# Designing a minibinder for Deinococcus acylphosphatase

Target, acylphosphatase from Deinococcus: MKRLSCLVGGNFNGYPQFLKRYALDLKLCGYIETLQDGRLEVVAEGHEKDLERFLHWIKRGNPASQPRILDTQWSESTGLQGYHIH

Starting binder: DEEEDEEEVEELFEKVLEEIRKRDRKGRLKRALRKFRRGFREVKRNKKARRLMRARGYTIKSVLEEGEDNIYWAVEAFAFFAKQAQ

Co-folded model of the target and the binder:
Amino acid sequence: MKRLSCLVGGNFNGYPQFLKRYALDLKLCGYIETLQDGRLEVVAEGHEKDLERFLHWIKRGNPASQPRILDTQWSESTGLQGYHIH
Amino acid sequence: DEEEDEEEVEELFEKVLEEIRKRDRKGRLKRALRKFRRGFREVKRNKKARRLMRARGYTIKSVLEEGEDNIYWAVEAFAFFAKQAQ
Repeated sequence: MKRLSCLVGGNFNGYPQFLKRYALDLKLCGYIETLQDGRLEVVAEGHEKDLERFLHWIKRGNPASQPRILDTQWSESTGLQGYHIH
Repeated sequence: DEEEDEEEVEELFEKVLEEIRKRDRKGRLKRALRKFRRGFREVKRNKKARRLMRARGYTIKSVLEEGEDNIYWAVEAFAFFAKQAQ
């Protein structure tokens, strides 16, 4: 079990909801938080294969959004539960 | 790049649909699958929609292939370009 953390900038329209839906489908845990400057912190925990699939969609985004990943970090899982949009 | 062959994309669509249904044993994706078929038909019939898709680097085939992994993205992609073509 690993932890994926991304700092994401760009333009968003329905992006957190798009990602949460996919994360739940993969049974990932984590959260998406809007930072004070409008960038997003996207965090997920689960199996490495599923996290790599999730990372692909963080980069791609839904059609109405233009995300840009600014930073990606991998670490050990911390035991997050559920998937939440803060 | 030439227009995609209609019979070929129809065959690919049904193959992708079948693969998604195999994974959806609890029937949780029925509404998404219905929207997926509707969006596929809409863009297949609309040359302007397909032209707009191509301008963004999408083909029907590429959306179908990515949609096997993330049906929500594929549904949104077809709907987005169909709406832009209105």

Every structure and binding outcome here is computed rather than measured.

## Step 1: Asp69Trp

The binder's Asp69, in helix 4, hydrogen-bonds to the target's Tyr22 and Trp57 and forms a salt bridge with Arg53. Does Asp69Trp make it a weaker binder?

Result: Yes, far weaker in the prediction, so the starting design stays. No reliable pose emerges. A bulky, neutral indole probably cannot stand in for the small carboxylate.

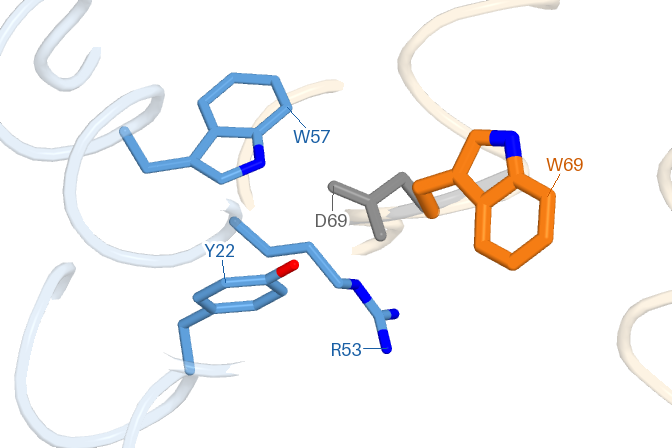
Asp69Trp laid onto the earlier pose near target Tyr22, Arg53 and Trp57, with the old side chain gray, the new one orange and target residues blue. The close-ups each come from a single predicted structure, whose polar contacts are dashed; only those that persist from model to model count as bonds in the text.

## Step 2: Trp73Glu

The binder's Trp73, in helix 5, rests against the target's Phe18, Trp57, Arg60 and Pro63 and hydrogen-bonds to the Gly61 backbone. How does Trp73Glu compare with the best design so far?

Result: It probably underperforms by a wide margin and is dropped. The model cannot place the binder convincingly, likely because a charge suits this largely nonpolar patch poorly.

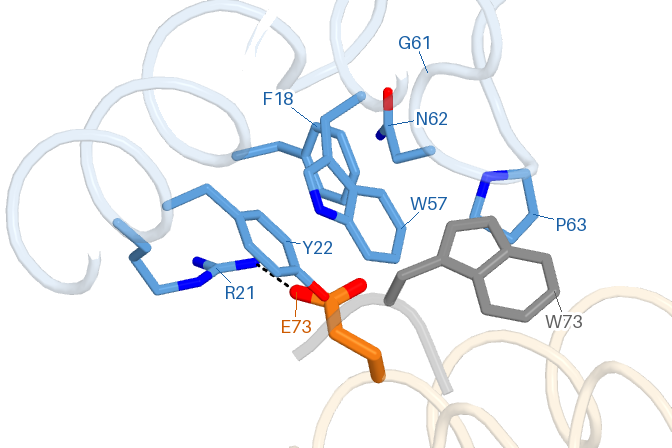
Trp73Glu near target Phe18, Trp57 and Pro63.

## Step 3: Asn70Gln

Asn70, in a binder loop, lies against the target's Tyr22 and Trp57. Does binding survive Asn70Gln intact?

Result: No, predicted binding weakens, and Asn70 stays. Glutamine keeps those contacts and adds a hydrogen bond to Tyr22, but the binder's Asp69 loses its hydrogen bonds and salt bridge. The longer side chain may disturb its neighbor.

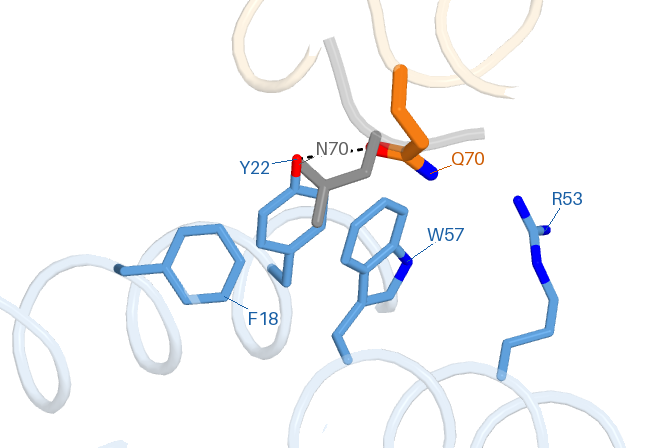
Asn70Gln near target Tyr22, Arg53 and Trp57.

## Step 4: Glu76Lys

Glu76, in the binder's helix 5, hydrogen-bonds to the target's Asn62 and touches Pro63. Is Glu76Lys likely to strengthen, weaken or preserve binding?

Result: It weakens it greatly, by this estimate, and is discarded. No dependable complex is found. A positive charge is plausibly unwelcome on this arginine-rich target face.

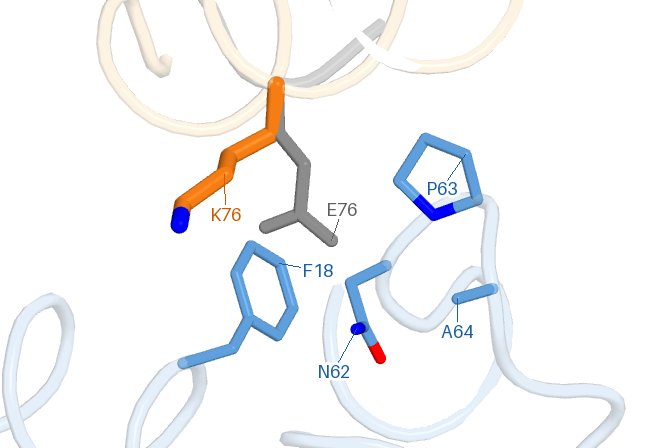
Glu76Lys near target Asn62 and Pro63.

## Step 5: Phe80Leu

The binder's Phe80, in helix 5, leans on the target's loop residues Pro63 and Ala64. Does Phe80Leu weaken the binder?

Result: No, predicted binding is far stronger, and Leu80 is carried forward. Leucine only grazes Pro63, but the binder's Asn70 and Tyr72 now reach the target's Phe18. Trp73 gains contact with target Asn62 and loses its hydrogen bond to Gly61. Less bulk may let the helix settle more snugly.

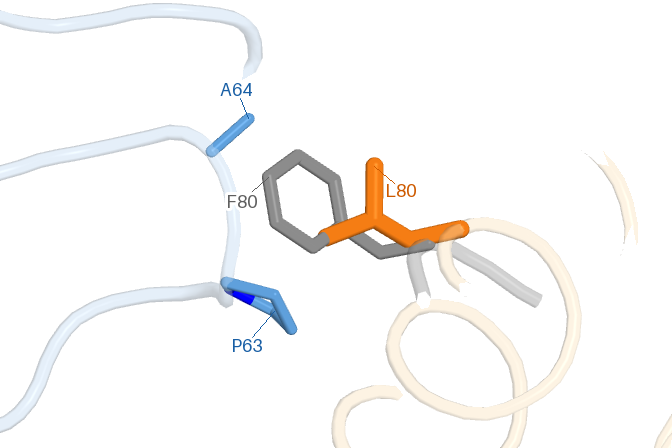
Phe80Leu near target Pro63 and Ala64.

## Step 6: Asp69Ala

The binder's Asp69 still bonds to the target's Tyr22, Arg53 and Trp57, and now also nestles against Tyr22. How does Asp69Ala compare with the best design so far?

Result: It probably underperforms, so Asp69 remains. Alanine just brushes Tyr22 and Trp57. The binder's Leu80 moves against target Pro63, while its Glu66 leaves Trp57. Since both smaller and larger replacements lose ground, the carboxylate itself seems to matter.

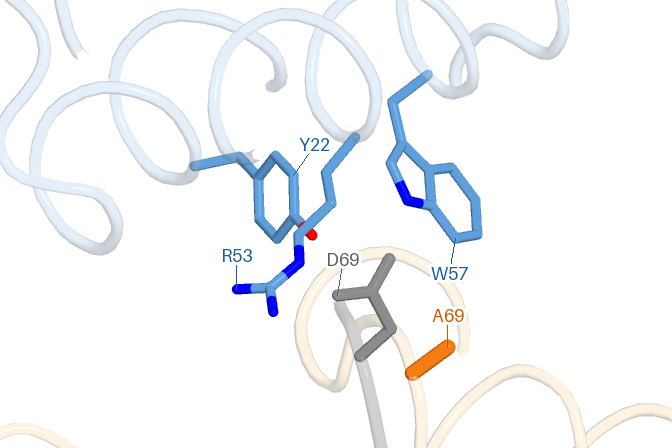
Asp69Ala near target Tyr22, Arg53 and Trp57.

## Step 7: Phe36Leu

Phe36, in the binder's helix 2, has no consistent contact with the target. Does binding survive Phe36Leu intact?

Result: Yes, and it is predicted to improve, so Leu36 is kept. Leucine also stays clear of the target. The contacts do not explain the gain, though packing within the binder may contribute.

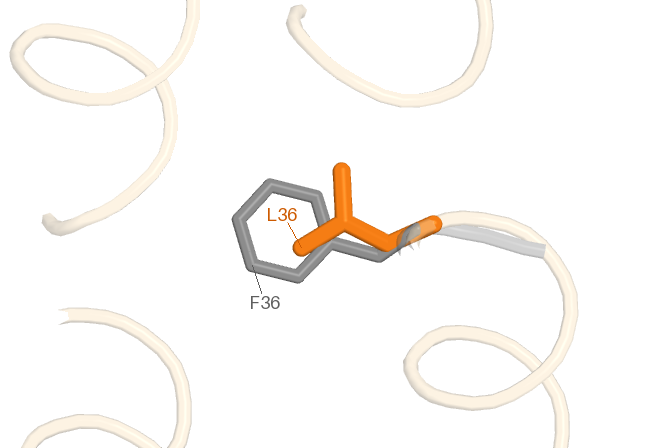
Phe36Leu, with no target residue close enough to draw.

## Step 8: Tyr72Glu

The binder's Tyr72, in helix 5, spans the target's Phe18, Arg21, Tyr22 and Asp25, hydrogen-bonding to Asp25. Would Tyr72Glu strengthen, weaken or preserve binding?

Result: The estimate is much weaker binding, and Tyr72 stays. Glutamate contacts only Arg21, forming a salt bridge as the binder's Glu76 loses its own to that residue. Gains elsewhere, including a hydrogen bond from binder Glu66 to target His56, apparently cannot replace the ring's broad coverage.

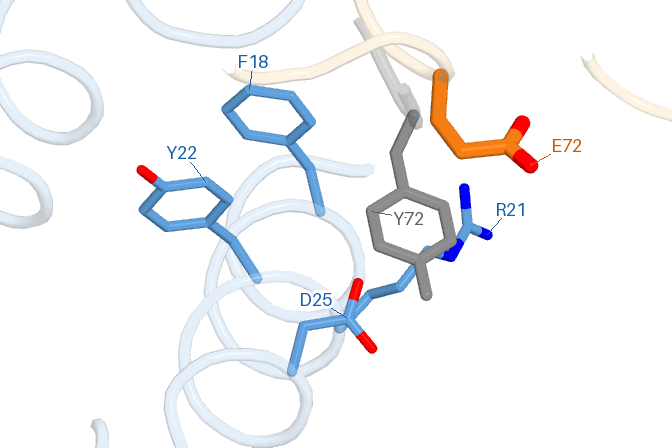
Tyr72Glu near target Phe18, Arg21, Tyr22 and Asp25.

## Step 9: Glu76Tyr

The binder's Glu76 now forms a salt bridge with the target's Arg21, hydrogen-bonds to Asn62 and touches Pro63. Does Glu76Tyr make a weaker binder?

Result: Yes, a much weaker one as modelled, and it is set aside. Tyrosine lies against Asn62 and Pro63 but makes neither polar bond. Together with the lysine result, this suggests a preference for an acidic hydrogen-bond acceptor.

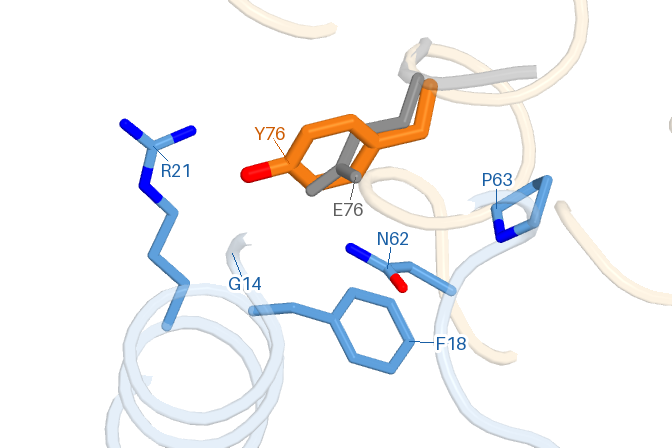
Glu76Tyr near target Arg21, Asn62 and Pro63.

## Step 10: Trp73Tyr

The binder's Trp73 sits among the target's Phe18, Trp57 and Arg60 through Pro63. How does Trp73Tyr measure up to the best design so far?

Result: It probably matches it, and Trp73 stays. Tyrosine gives up Gly61 and Asn62 but hydrogen-bonds to Arg60. Among other shifts, the binder's Glu66 bonds to target His56 and its Glu76 loses the Arg21 salt bridge. A smaller aromatic ring seems sufficient.

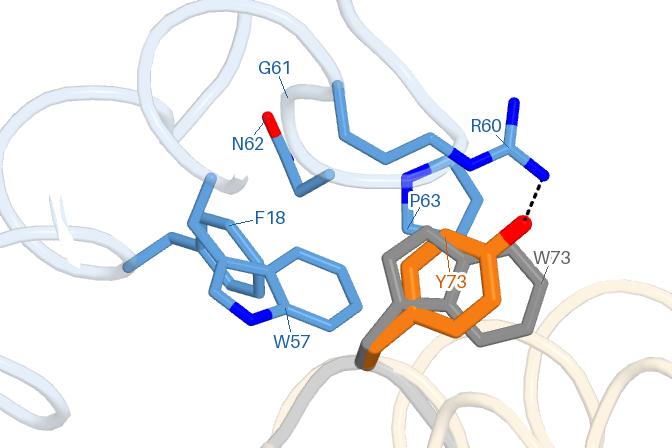
Trp73Tyr near target Phe18, Trp57, Arg60 and Pro63.

## Step 11: Arg28Met

Arg28, in a binder loop, sits near the target's Lys27, which is also positively charged. Does binding come through Arg28Met intact?

Result: No, it is expected to weaken, so Arg28 is retained. Methionine removes the like-charge pairing and makes no lasting target contact. The contacts leave this loss unexplained.

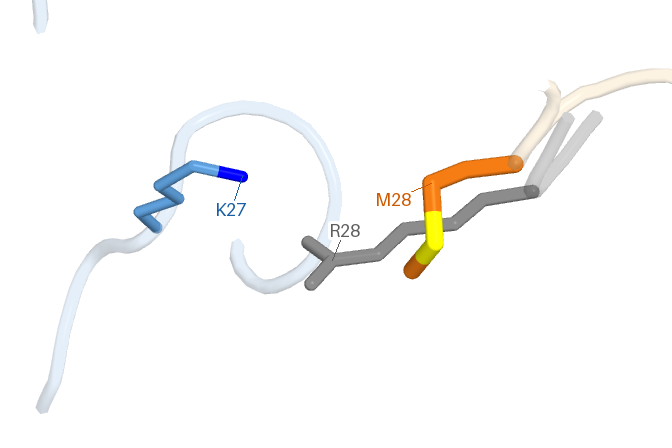
Arg28Met near target Lys27.

## Step 12: Trp73Phe

The binder's Trp73 still covers the target's Phe18, Trp57 and Arg60 through Pro63. What is the best estimate for Trp73Phe: stronger, weaker or preserved binding?

Result: Stronger, by this estimate, and Phe73 is adopted. It keeps all those partners except Gly61. The binder's Glu76 settles against target Asn62 and loses its Arg21 salt bridge, so that bridge appears dispensable. A compact ring without a polar group may fit better than tryptophan or tyrosine.

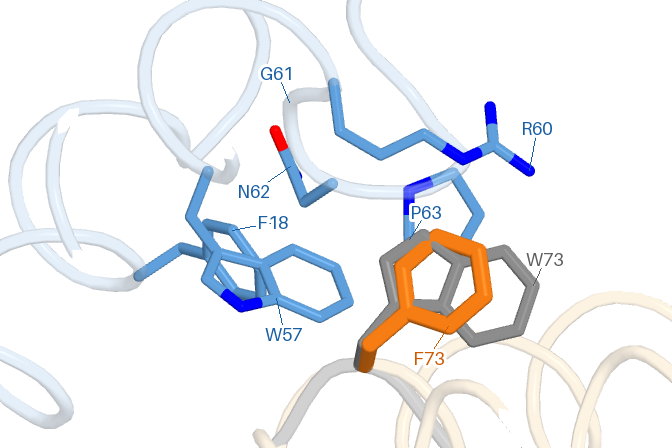
Trp73Phe near target Phe18, Trp57, Arg60 and Pro63.

## Step 13: Glu66Arg

Glu66, in the binder's helix 4, lies along the target's Trp57 and Arg60 and forms a salt bridge with Arg60. Does Glu66Arg weaken binding?

Result: Yes, severely in the prediction, and Glu66 stays. Arginine touches the same residues but puts a positive charge beside Arg60, which loses contact with the binder's Phe73. Repulsion in place of attraction is the likely cause.

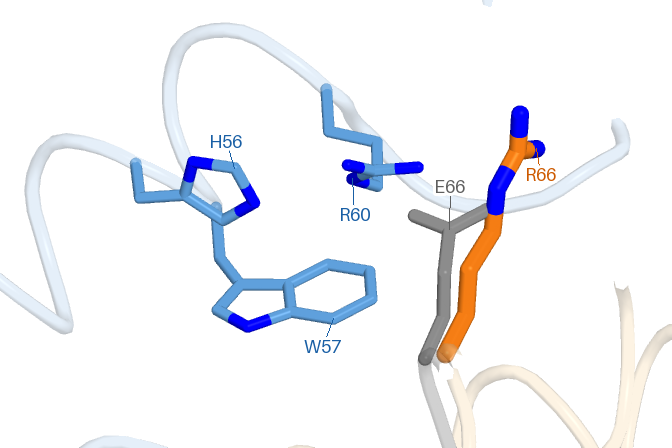
Glu66Arg near target His56, Trp57 and Arg60.

## Step 14: Glu66Lys

The binder's Glu66 remains against the target's Trp57 and paired with Arg60. How does Glu66Lys compare with the best design so far?

Result: It probably underperforms and is dropped, though the loss is smaller than with arginine. Lysine also touches Trp57 and Arg60, and the binder's Phe73 again parts from Arg60. Both replacements point to charge as the problem.

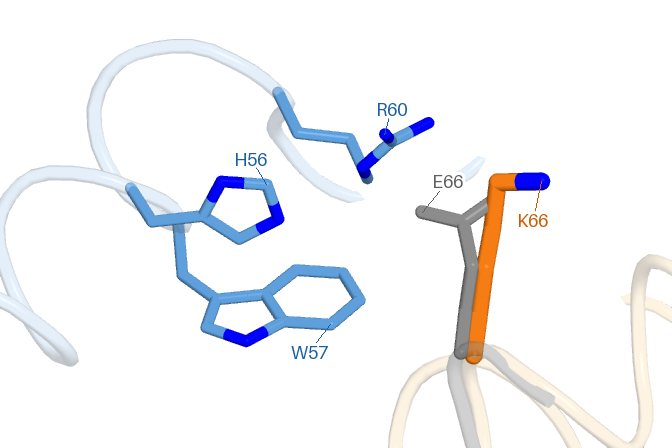
Glu66Lys near target His56, Trp57 and Arg60.

## Step 15: Phe73Glu

The binder's Phe73 contacts the target's Phe18, Trp57, Arg60, Asn62 and Pro63. Does binding survive Phe73Glu intact?

Result: No, predicted binding falls sharply, and Phe73 stays. As with Trp73Glu, no credible pose is found. Even with Arg60 nearby, a carboxylate seems a poor substitute for a ring.

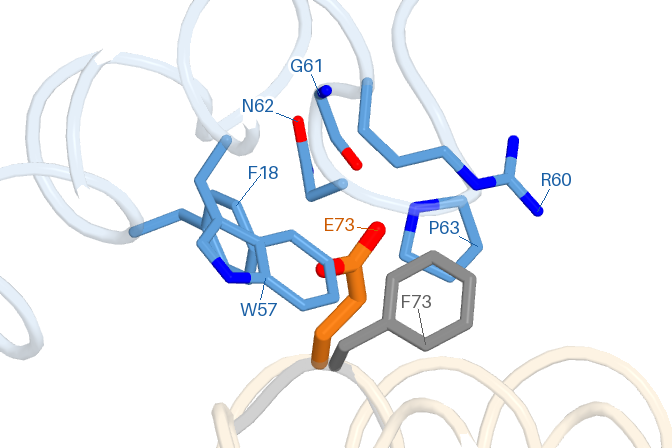
Phe73Glu laid onto the earlier pose near target Phe18, Trp57, Arg60 and Pro63.

## Step 16: Asn70Val

The binder's Asn70 is tucked against the target's Phe18, Tyr22 and Trp57. Should Asn70Val strengthen, weaken or preserve binding?

Result: It weakens it greatly, by this estimate, and is discarded. Valine has no stable contact with the target. Its branched, nonpolar shape may not support the turn that asparagine allows.

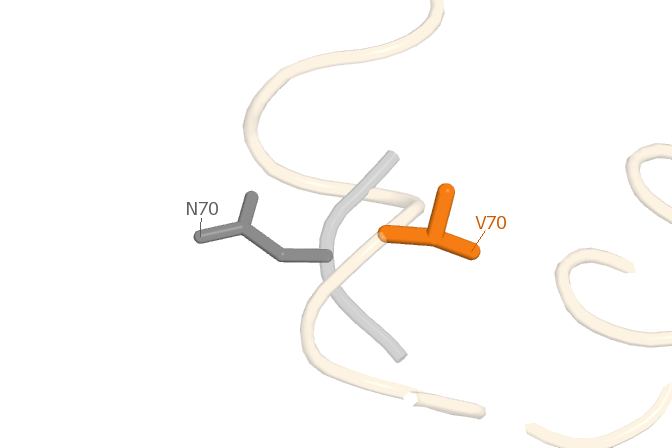
Asn70Val, with the old binder laid onto the new pose and no target residue close enough to draw.

## Step 17: Tyr58Phe

Tyr58, in a binder loop, only skims the target's Arg60 and Pro63. Does Tyr58Phe make a weaker binder?

Result: No, predicted binding is about the same, and Tyr58 is left in place. Phenylalanine makes the same glancing contacts, so the hydroxyl probably contributes little.

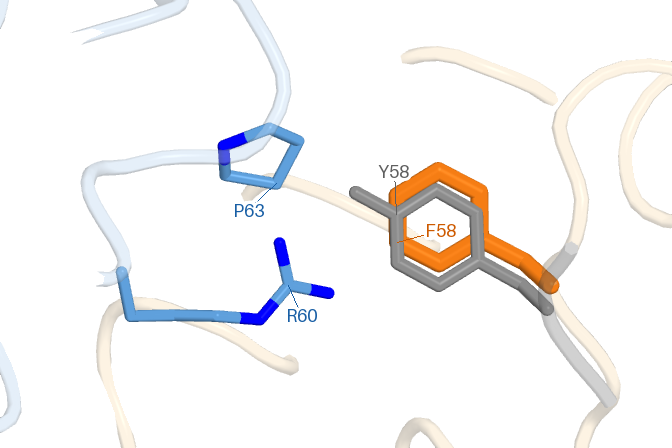
Tyr58Phe near target Arg60 and Pro63.

## Step 18: Asn70Leu

The binder's Asn70 still meets the target's Phe18, Tyr22 and Trp57. How does Asn70Leu fare against the best design so far?

Result: It probably falls far short, and Asn70 stays. The model finds no trustworthy pose. Since glutamine and valine also lose ground, the site seems to need asparagine's combination of short reach and polarity, despite its aromatic surroundings.

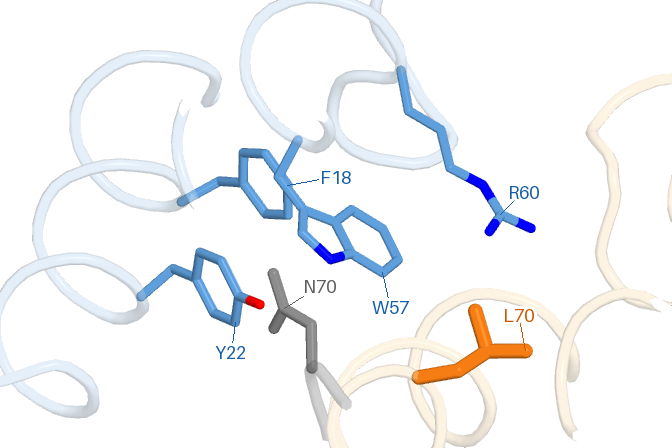
Asn70Leu near target Phe18, Tyr22 and Trp57.

## The final design

The best design overall carries Phe36Leu + Trp73Phe + Phe80Leu. It is predicted to bind far better than the starting design, with a confidently modelled interface.

Final binder: DEEEDEEEVEELFEKVLEEIRKRDRKGRLKRALRKLRRGFREVKRNKKARRLMRARGYTIKSVLEEGEDNIYFAVEAFALFAKQAQ

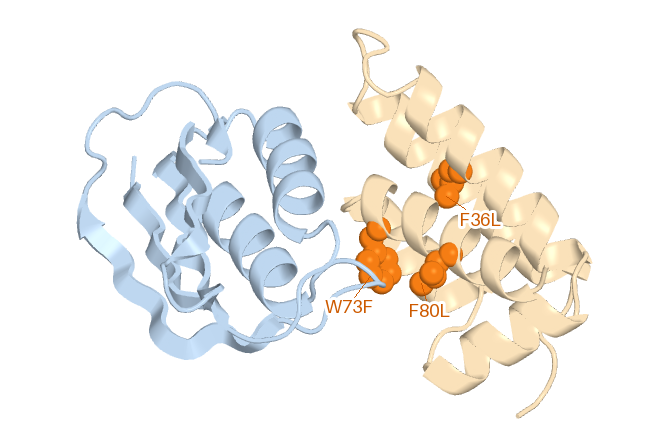
The final complex, with the target pale blue, the binder pale orange and side chains that differ from the start as orange spheres.

## What this target wants

The predictions favor aromatic rings at binder positions 72 and 73. Tyr72 covers the target's Phe18, Arg21 and Tyr22 and hydrogen-bonds to Asp25. Position 73, against the target's Phe18, Trp57 and Pro63, does best with phenylalanine and accepts tryptophan or tyrosine. Glutamate is strongly disfavored at both positions.

Around these rings, the predictions favor acidic binder residues: Glu66 for the target's Arg60, Asp69 for Tyr22, Arg53 and Trp57, and Glu76 for Asn62. Between helices 4 and 5, the binder's Asn70 outperforms every replacement tried. Leucine is preferred to phenylalanine at binder position 80, at the interface edge, and at 36, away from it. Binder position 58 takes tyrosine or phenylalanine, and Arg28 does better than methionine despite the target's nearby Lys27.

The changes to avoid in the binder, by these predictions, are positive charge at 66 or 76, loss of the carboxylate at 69 or 76, and a longer or nonpolar side chain at 70.